Researcher: The starting design is an antibody Fv against a bacterial HigA family addiction module antidote protein.

Target: MKDLQDMVHGRKTRPAHPGEVISDILEDLEMTQTNFAEILGVSRRTVNEIIQGRRPVTVDMAIRIGKALGNGPQLWLNLQQKVDIWDAIQAHEEDYSKVTTIAS

Starting design: VH: EVQLVQSGAEVKKPGASVKVSCKASGYDFRKSTIHWVRQAPGQGLEWIGGIIILVDRTYYRRKFQGRVTMTADTSTSTVYMELSSLRSEDTAVYYCARVFTSKGTTGDALDYWGQGTLVTVSS VL: DVQVTQSPSSLSASVGDRVTITCRSSQSVVDSDDDFVVSWYLHKPGKAPQLLIYDGSNRLSGVPDRFSGSGSGTDFTLTISSLQPEDFATYYCLQTLRSLSTFGQGTKVEIK

How does it sit?

Modeller: All structures and binding effects here are predictions, not experimental findings. Numbering runs sequentially along each chain. Heavy CDR-H3 lies along target E30 to T34, pairing backbone with backbone, while CDR-H2 meets target N35, E38 and I39. The acidic light CDR-L1 faces target S43, R44 and R45. This design is our reference until a variant improves on it.

Researcher: Heavy T106 rests against target Q33 and R44, and its backbone hydrogen-bonds to T34. Tighter or looser binding after T106K?

Modeller: Tighter, by prediction, so this becomes the reference. Lysine keeps those contacts and adds a backbone hydrogen bond with target Q33. Better loop seating may outweigh its positive charge lying near R44.

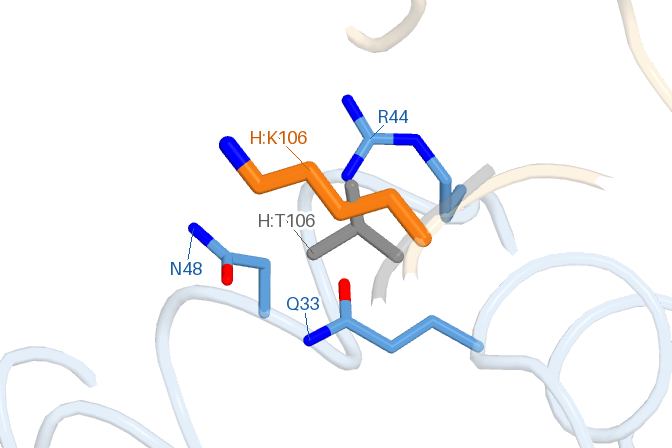
Heavy T106K, old side chain gray and new orange, with target Q33, R44 and N48 in blue. These views use one predicted model apiece and draw its polar contacts as dashes; the discussion ignores those that don't recur across predictions.

Researcher: Light R98, in CDR-L3, only grazes target E38, V42 and S43. How does R98I fare against the reference?

Modeller: About equally in the model, so arginine stays. Isoleucine just brushes target T34 and E38, suggesting neither side chain contributes much.

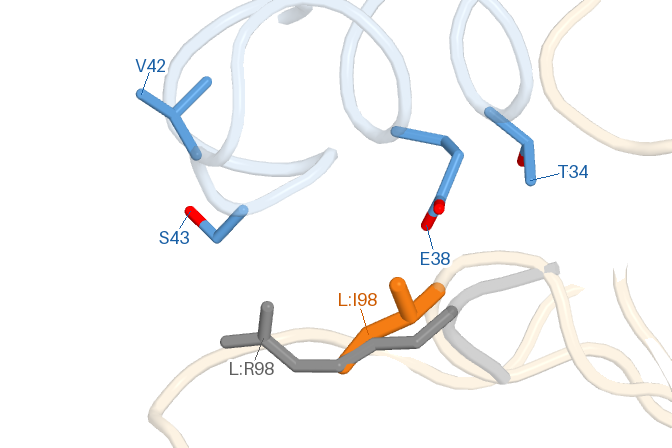
Light R98I with target T34, E38, V42 and S43.

Researcher: Light V37 sits against target R44. Would V37W be a gain or a loss?

Modeller: A predicted loss. Tryptophan still meets target R44, but that arginine loses its contact with heavy K106 and its salt bridge with light D35. The bulky ring probably displaces it.

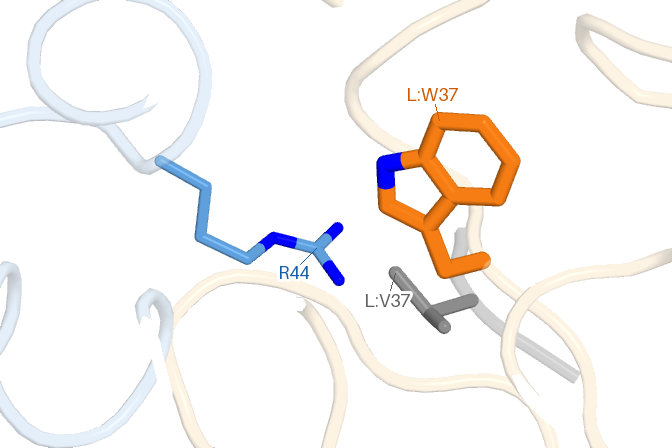
Light V37W beside target R44.

Researcher: Heavy Y59 contacts target E38, heavy G107 grazes T32 and T34, and light S99 skims T34, N35 and E38. Does heavy Y59H/G107R with light S99T help or hurt?

Modeller: It is predicted to hurt. The histidine hydrogen-bonds to target E38 and the threonine packs there, but the new arginine presses against target R44. Repulsion is plausible, though no mutation is isolated.

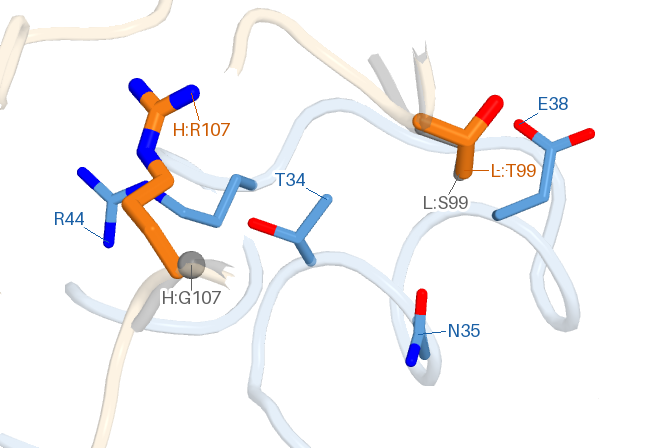
Heavy G107R and light S99T with target T34, N35, E38 and R44.

Researcher: Heavy F100 hardly reaches target T32. Would F100M bind any differently?

Modeller: Yes, more weakly in the prediction. Methionine makes the same marginal contact, so the contacts leave this unexplained.

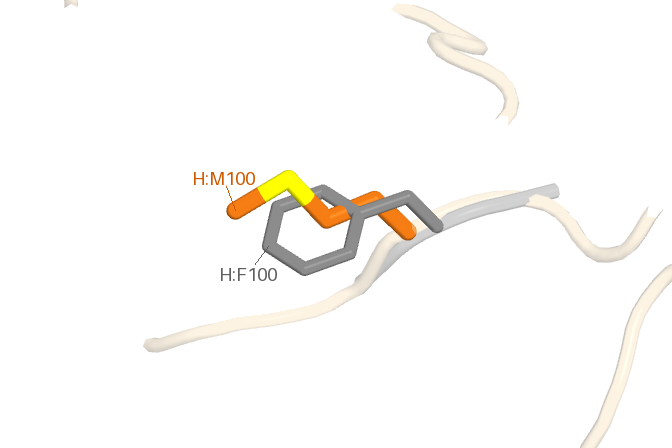
Heavy F100M, with no target residue near enough to draw.

Researcher: Light V30 and F36 have no stable target contact, while light D33 hydrogen-bonds through its backbone to target S43. Tighter or looser after light V30E/D33Q/F36S?

Modeller: Tighter, as computed, and all three enter the reference. Light E30 and S36 remain off the target and light Q33 only brushes it, but light D34 now lies against target R44. The loop may settle differently; no single mutation can take the credit.

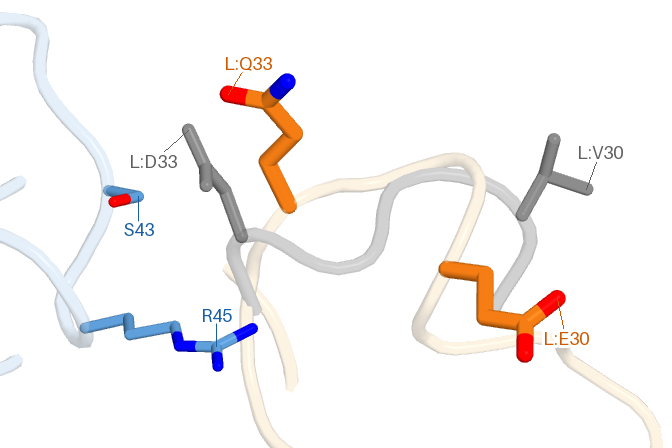
Light D33Q and V30E with target S43 and R45.

Researcher: Heavy V99 and G107 both skim target T32, and light R98 skims E38, V42 and S43. How does heavy V99I/G107F with light R98M fare?

Modeller: Worse, in the model. Isoleucine and methionine make only glancing contacts, while phenylalanine meets target R44 and light V37 loses it. Both variants that enlarge heavy G107 break that contact, hinting that this position should stay small.

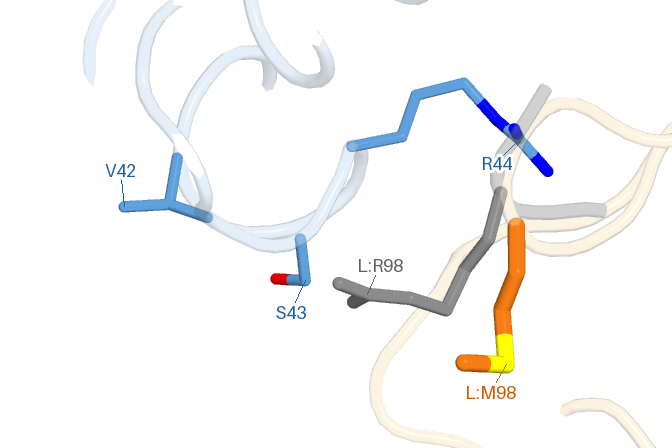
Light R98M with target V42, S43 and R44.

Researcher: Heavy K106 pairs with the backbone of target Q33 and T34 and leans on R44. Would reverting it, K106T, be a gain or a loss?

Modeller: A computed loss. Threonine keeps the bonds to target T34 but drops the Q33 bond and R44 packing, supporting the idea that lysine seats the loop better.

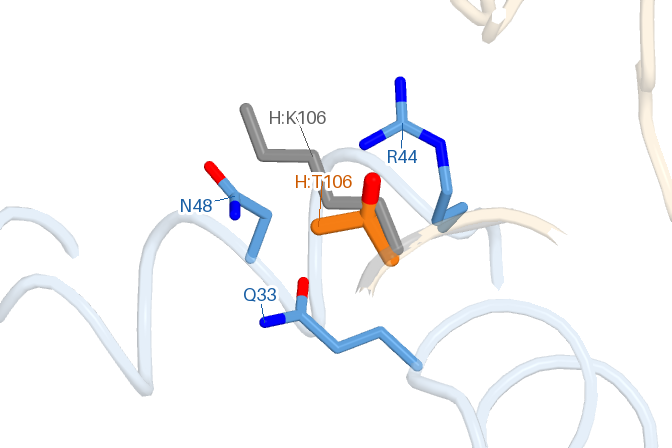
Heavy K106T with target Q33, R44 and N48.

Researcher: Light D34 nestles against target S43 and R44 and hydrogen-bonds to the backbone of R44 and R45. Does D34F help or hurt?

Modeller: It hurts predicted binding. Phenylalanine merely grazes target S43. A carboxylate can accept hydrogen bonds from backbone amides, and the ring likely offers no substitute.

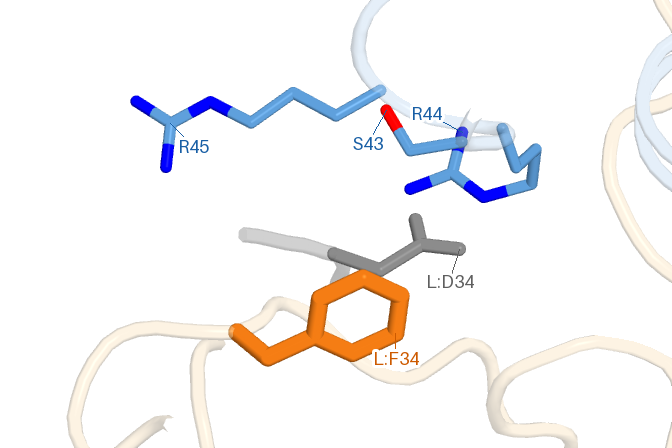
Light D34F with target S43, R44 and R45.

Researcher: Would replacing that same aspartate with tryptophan, light D34W, change binding?

Modeller: Yes, it is expected to weaken. Tryptophan rests on target S43, but that packing apparently cannot repay the two lost backbone bonds.

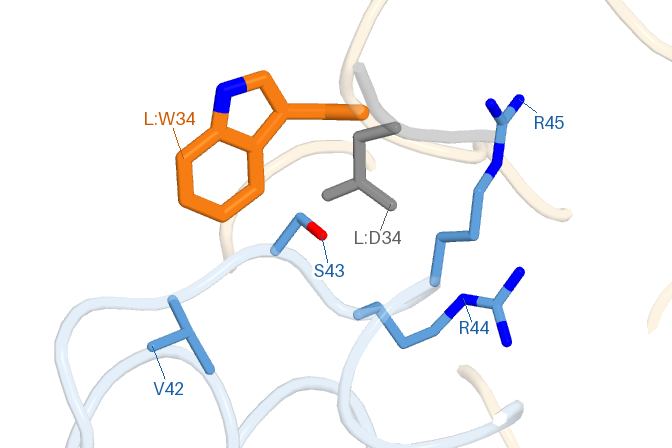
Light D34W with target V42, S43, R44 and R45.

Researcher: Heavy G104 brushes target Q33, heavy D108 hydrogen-bonds to T32, and light D35 now only skims R44 and R45. Tighter or looser after heavy G104A/D108A with light D35E?

Modeller: Looser, by prediction. Heavy A104 gains a backbone bond to target Q33, and light E35 bonds to R44 and forms a salt bridge with R45. However, heavy A108 loses target T32, which may outweigh those gains.

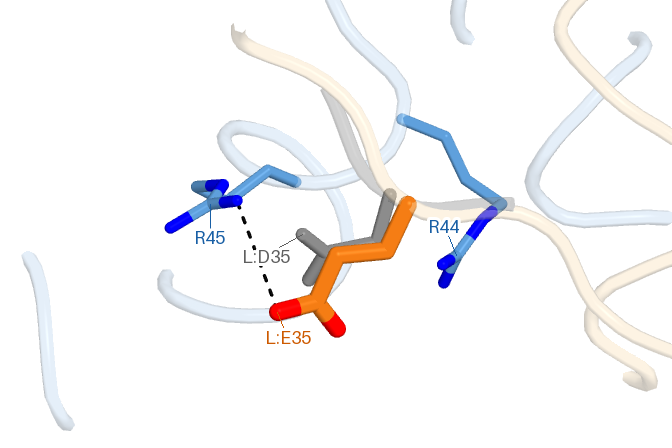
Light D35E with target R44 and R45.

Researcher: Heavy L54 touches target L29, heavy T101 touches target E30, and light D34 holds the backbone of R44 and R45. How does heavy L54V/T101V with light D34E fare?

Modeller: Worse, as modelled. Heavy V101 adds target M31, but heavy V54 loses L29 and light E34 loses the R45 bond. The shorter valine or the longer acid could be responsible.

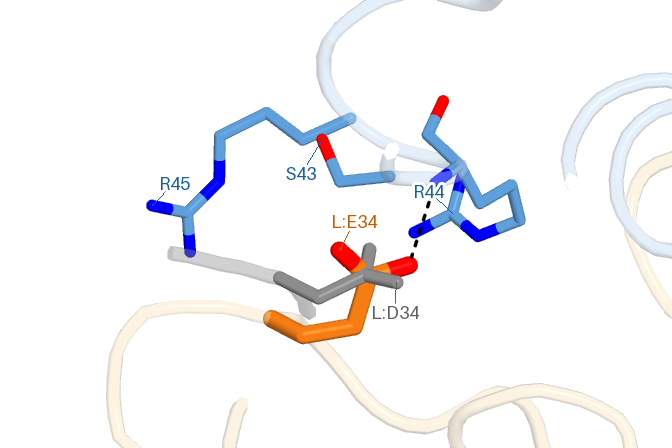
Light D34E with target S43, R44 and R45.

Researcher: Heavy K106 and light D34 both lean on target R44, which light D35 grazes. Would heavy K106T with light D34N/D35I be a gain or a loss?

Modeller: A large predicted loss. The bonds from these positions to the backbone of target Q33, R44 and R45 disappear, and isoleucine finds no stable contact. Weakening two loops probably overwhelms a new salt bridge between light R98 and target E38.

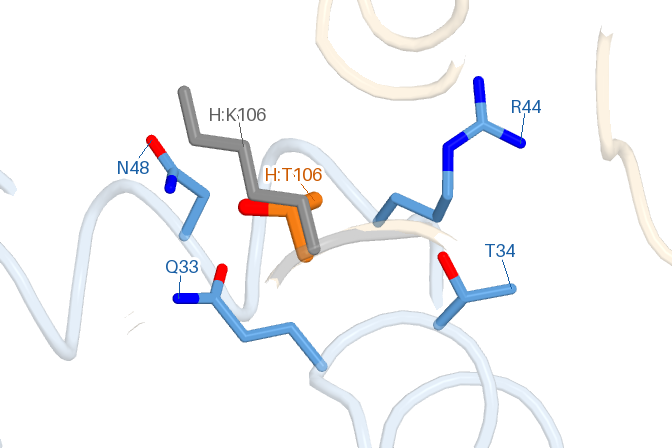
Heavy K106T with target Q33, T34, R44 and N48.

Researcher: Light Q33 brushes target S43 and R45. Does Q33Y help or hurt?

Modeller: Neither, in the prediction, so the reference stands. The new hydrogen bond to target R45 uses tyrosine's backbone, suggesting the ring adds little.

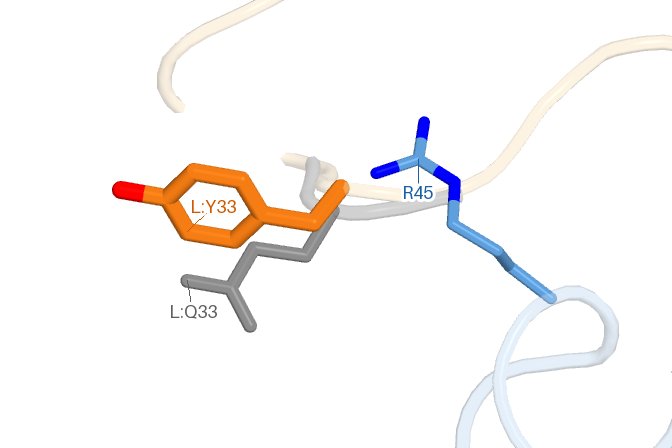
Light Q33Y beside target R45.

Researcher: Heavy I52 lies against target N35, heavy D108 bonds to T32, and light R98 skims the E38 region. Would heavy I52G/D108T with light R98Y bind any differently?

Modeller: Yes, far more weakly, as computed. None of the new residues holds a stable contact, and heavy K31 shifts its backbone partner from target D28 to L29. Losing packing and a polar anchor together is the likely cost.

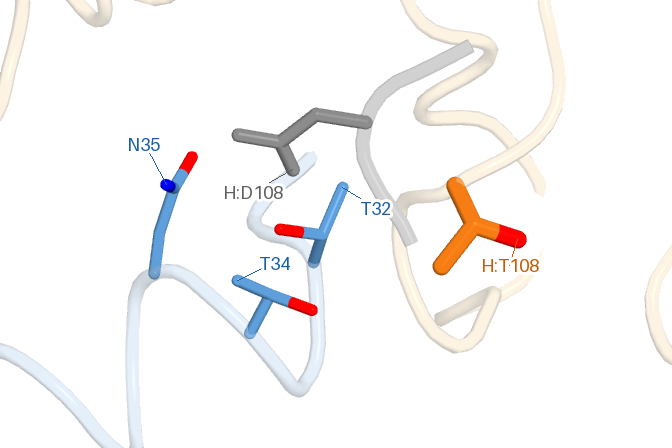
Heavy D108T with target T32, T34 and N35.

Researcher: Heavy T105 pairs its backbone with that of target Q33. Tighter or looser after T105Q?

Modeller: Looser, in the model. Glutamine keeps the bond and adds packing against target T32, so the contacts don't explain it. Perhaps branched threonine better supports the loop's shape.

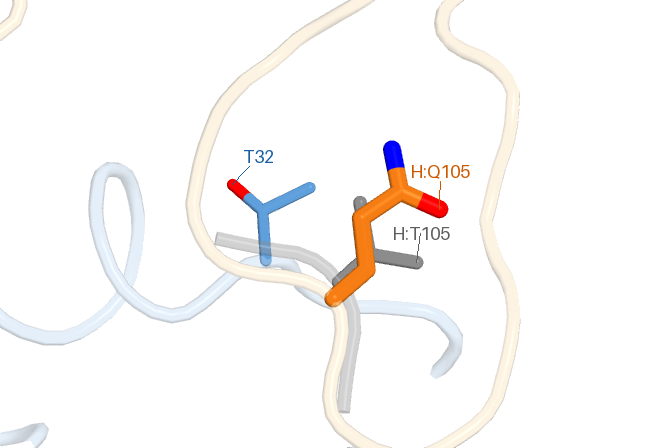
Heavy T105Q beside target T32.

Researcher: Heavy D108 hydrogen-bonds only to target T32. How does D108N fare?

Modeller: Better, by prediction, and it becomes the reference. Asparagine keeps target T32, bonds to N35 and rests against T34. Heavy Y59 also bonds to target N35, though heavy K106 loses its Q33 bond. An amide both donates and accepts hydrogen bonds, which probably suits this uncharged polar patch.

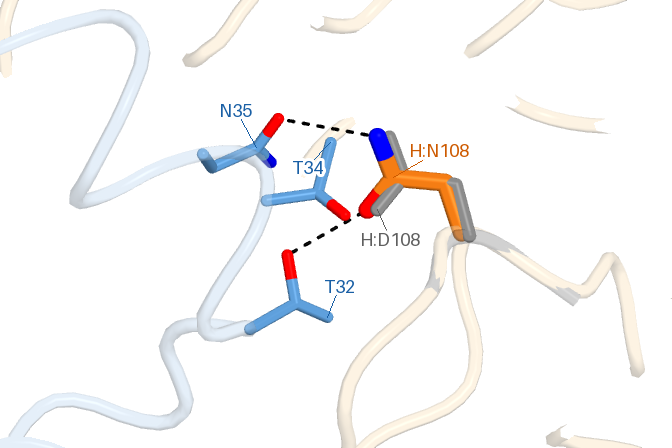
Heavy D108N with target T32, T34 and N35.

Researcher: Which design is best overall?

Modeller: The one carrying heavy T106K/D108N and light V30E/D33Q/F36S. It is predicted to bind far better than the start, and its interface is modelled with confidence.

Final design: VH: EVQLVQSGAEVKKPGASVKVSCKASGYDFRKSTIHWVRQAPGQGLEWIGGIIILVDRTYYRRKFQGRVTMTADTSTSTVYMELSSLRSEDTAVYYCARVFTSKGTKGNALDYWGQGTLVTVSS VL: DVQVTQSPSSLSASVGDRVTITCRSSQSVEDSQDDSVVSWYLHKPGKAPQLLIYDGSNRLSGVPDRFSGSGSGTDFTLTISSLQPEDFATYYCLQTLRSLSTFGQGTKVEIK

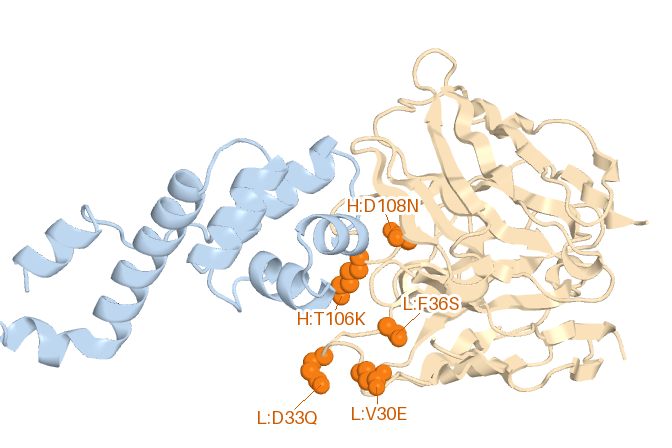
The final complex, target pale blue and binder pale orange, with side chains changed from the start as orange spheres.

Researcher: What does this target want from a binder?

Modeller: The predictions favor backbone pairing with target Q33 and T34 through threonine at heavy 105 and lysine at heavy 106, plus a neutral amide at heavy 108 bridging target T32 and N35. They also favor aspartate at light 34 against the backbone of target R44 and R45, with compact valine at light 37. Hydrophobic heavy I52 and V55 cover target I39 and heavy R57 pairs with E38, although no variant isolates their contributions.

They disfavor aromatic rings at light 34, tryptophan at light 37, methionine at heavy 100 and glutamine at heavy 105. Less certainly, since the mutations come in groups, they disfavor bulk at heavy 107 and residues at heavy 108 that lose target T32. Extra contacts alone do not ensure better predicted binding.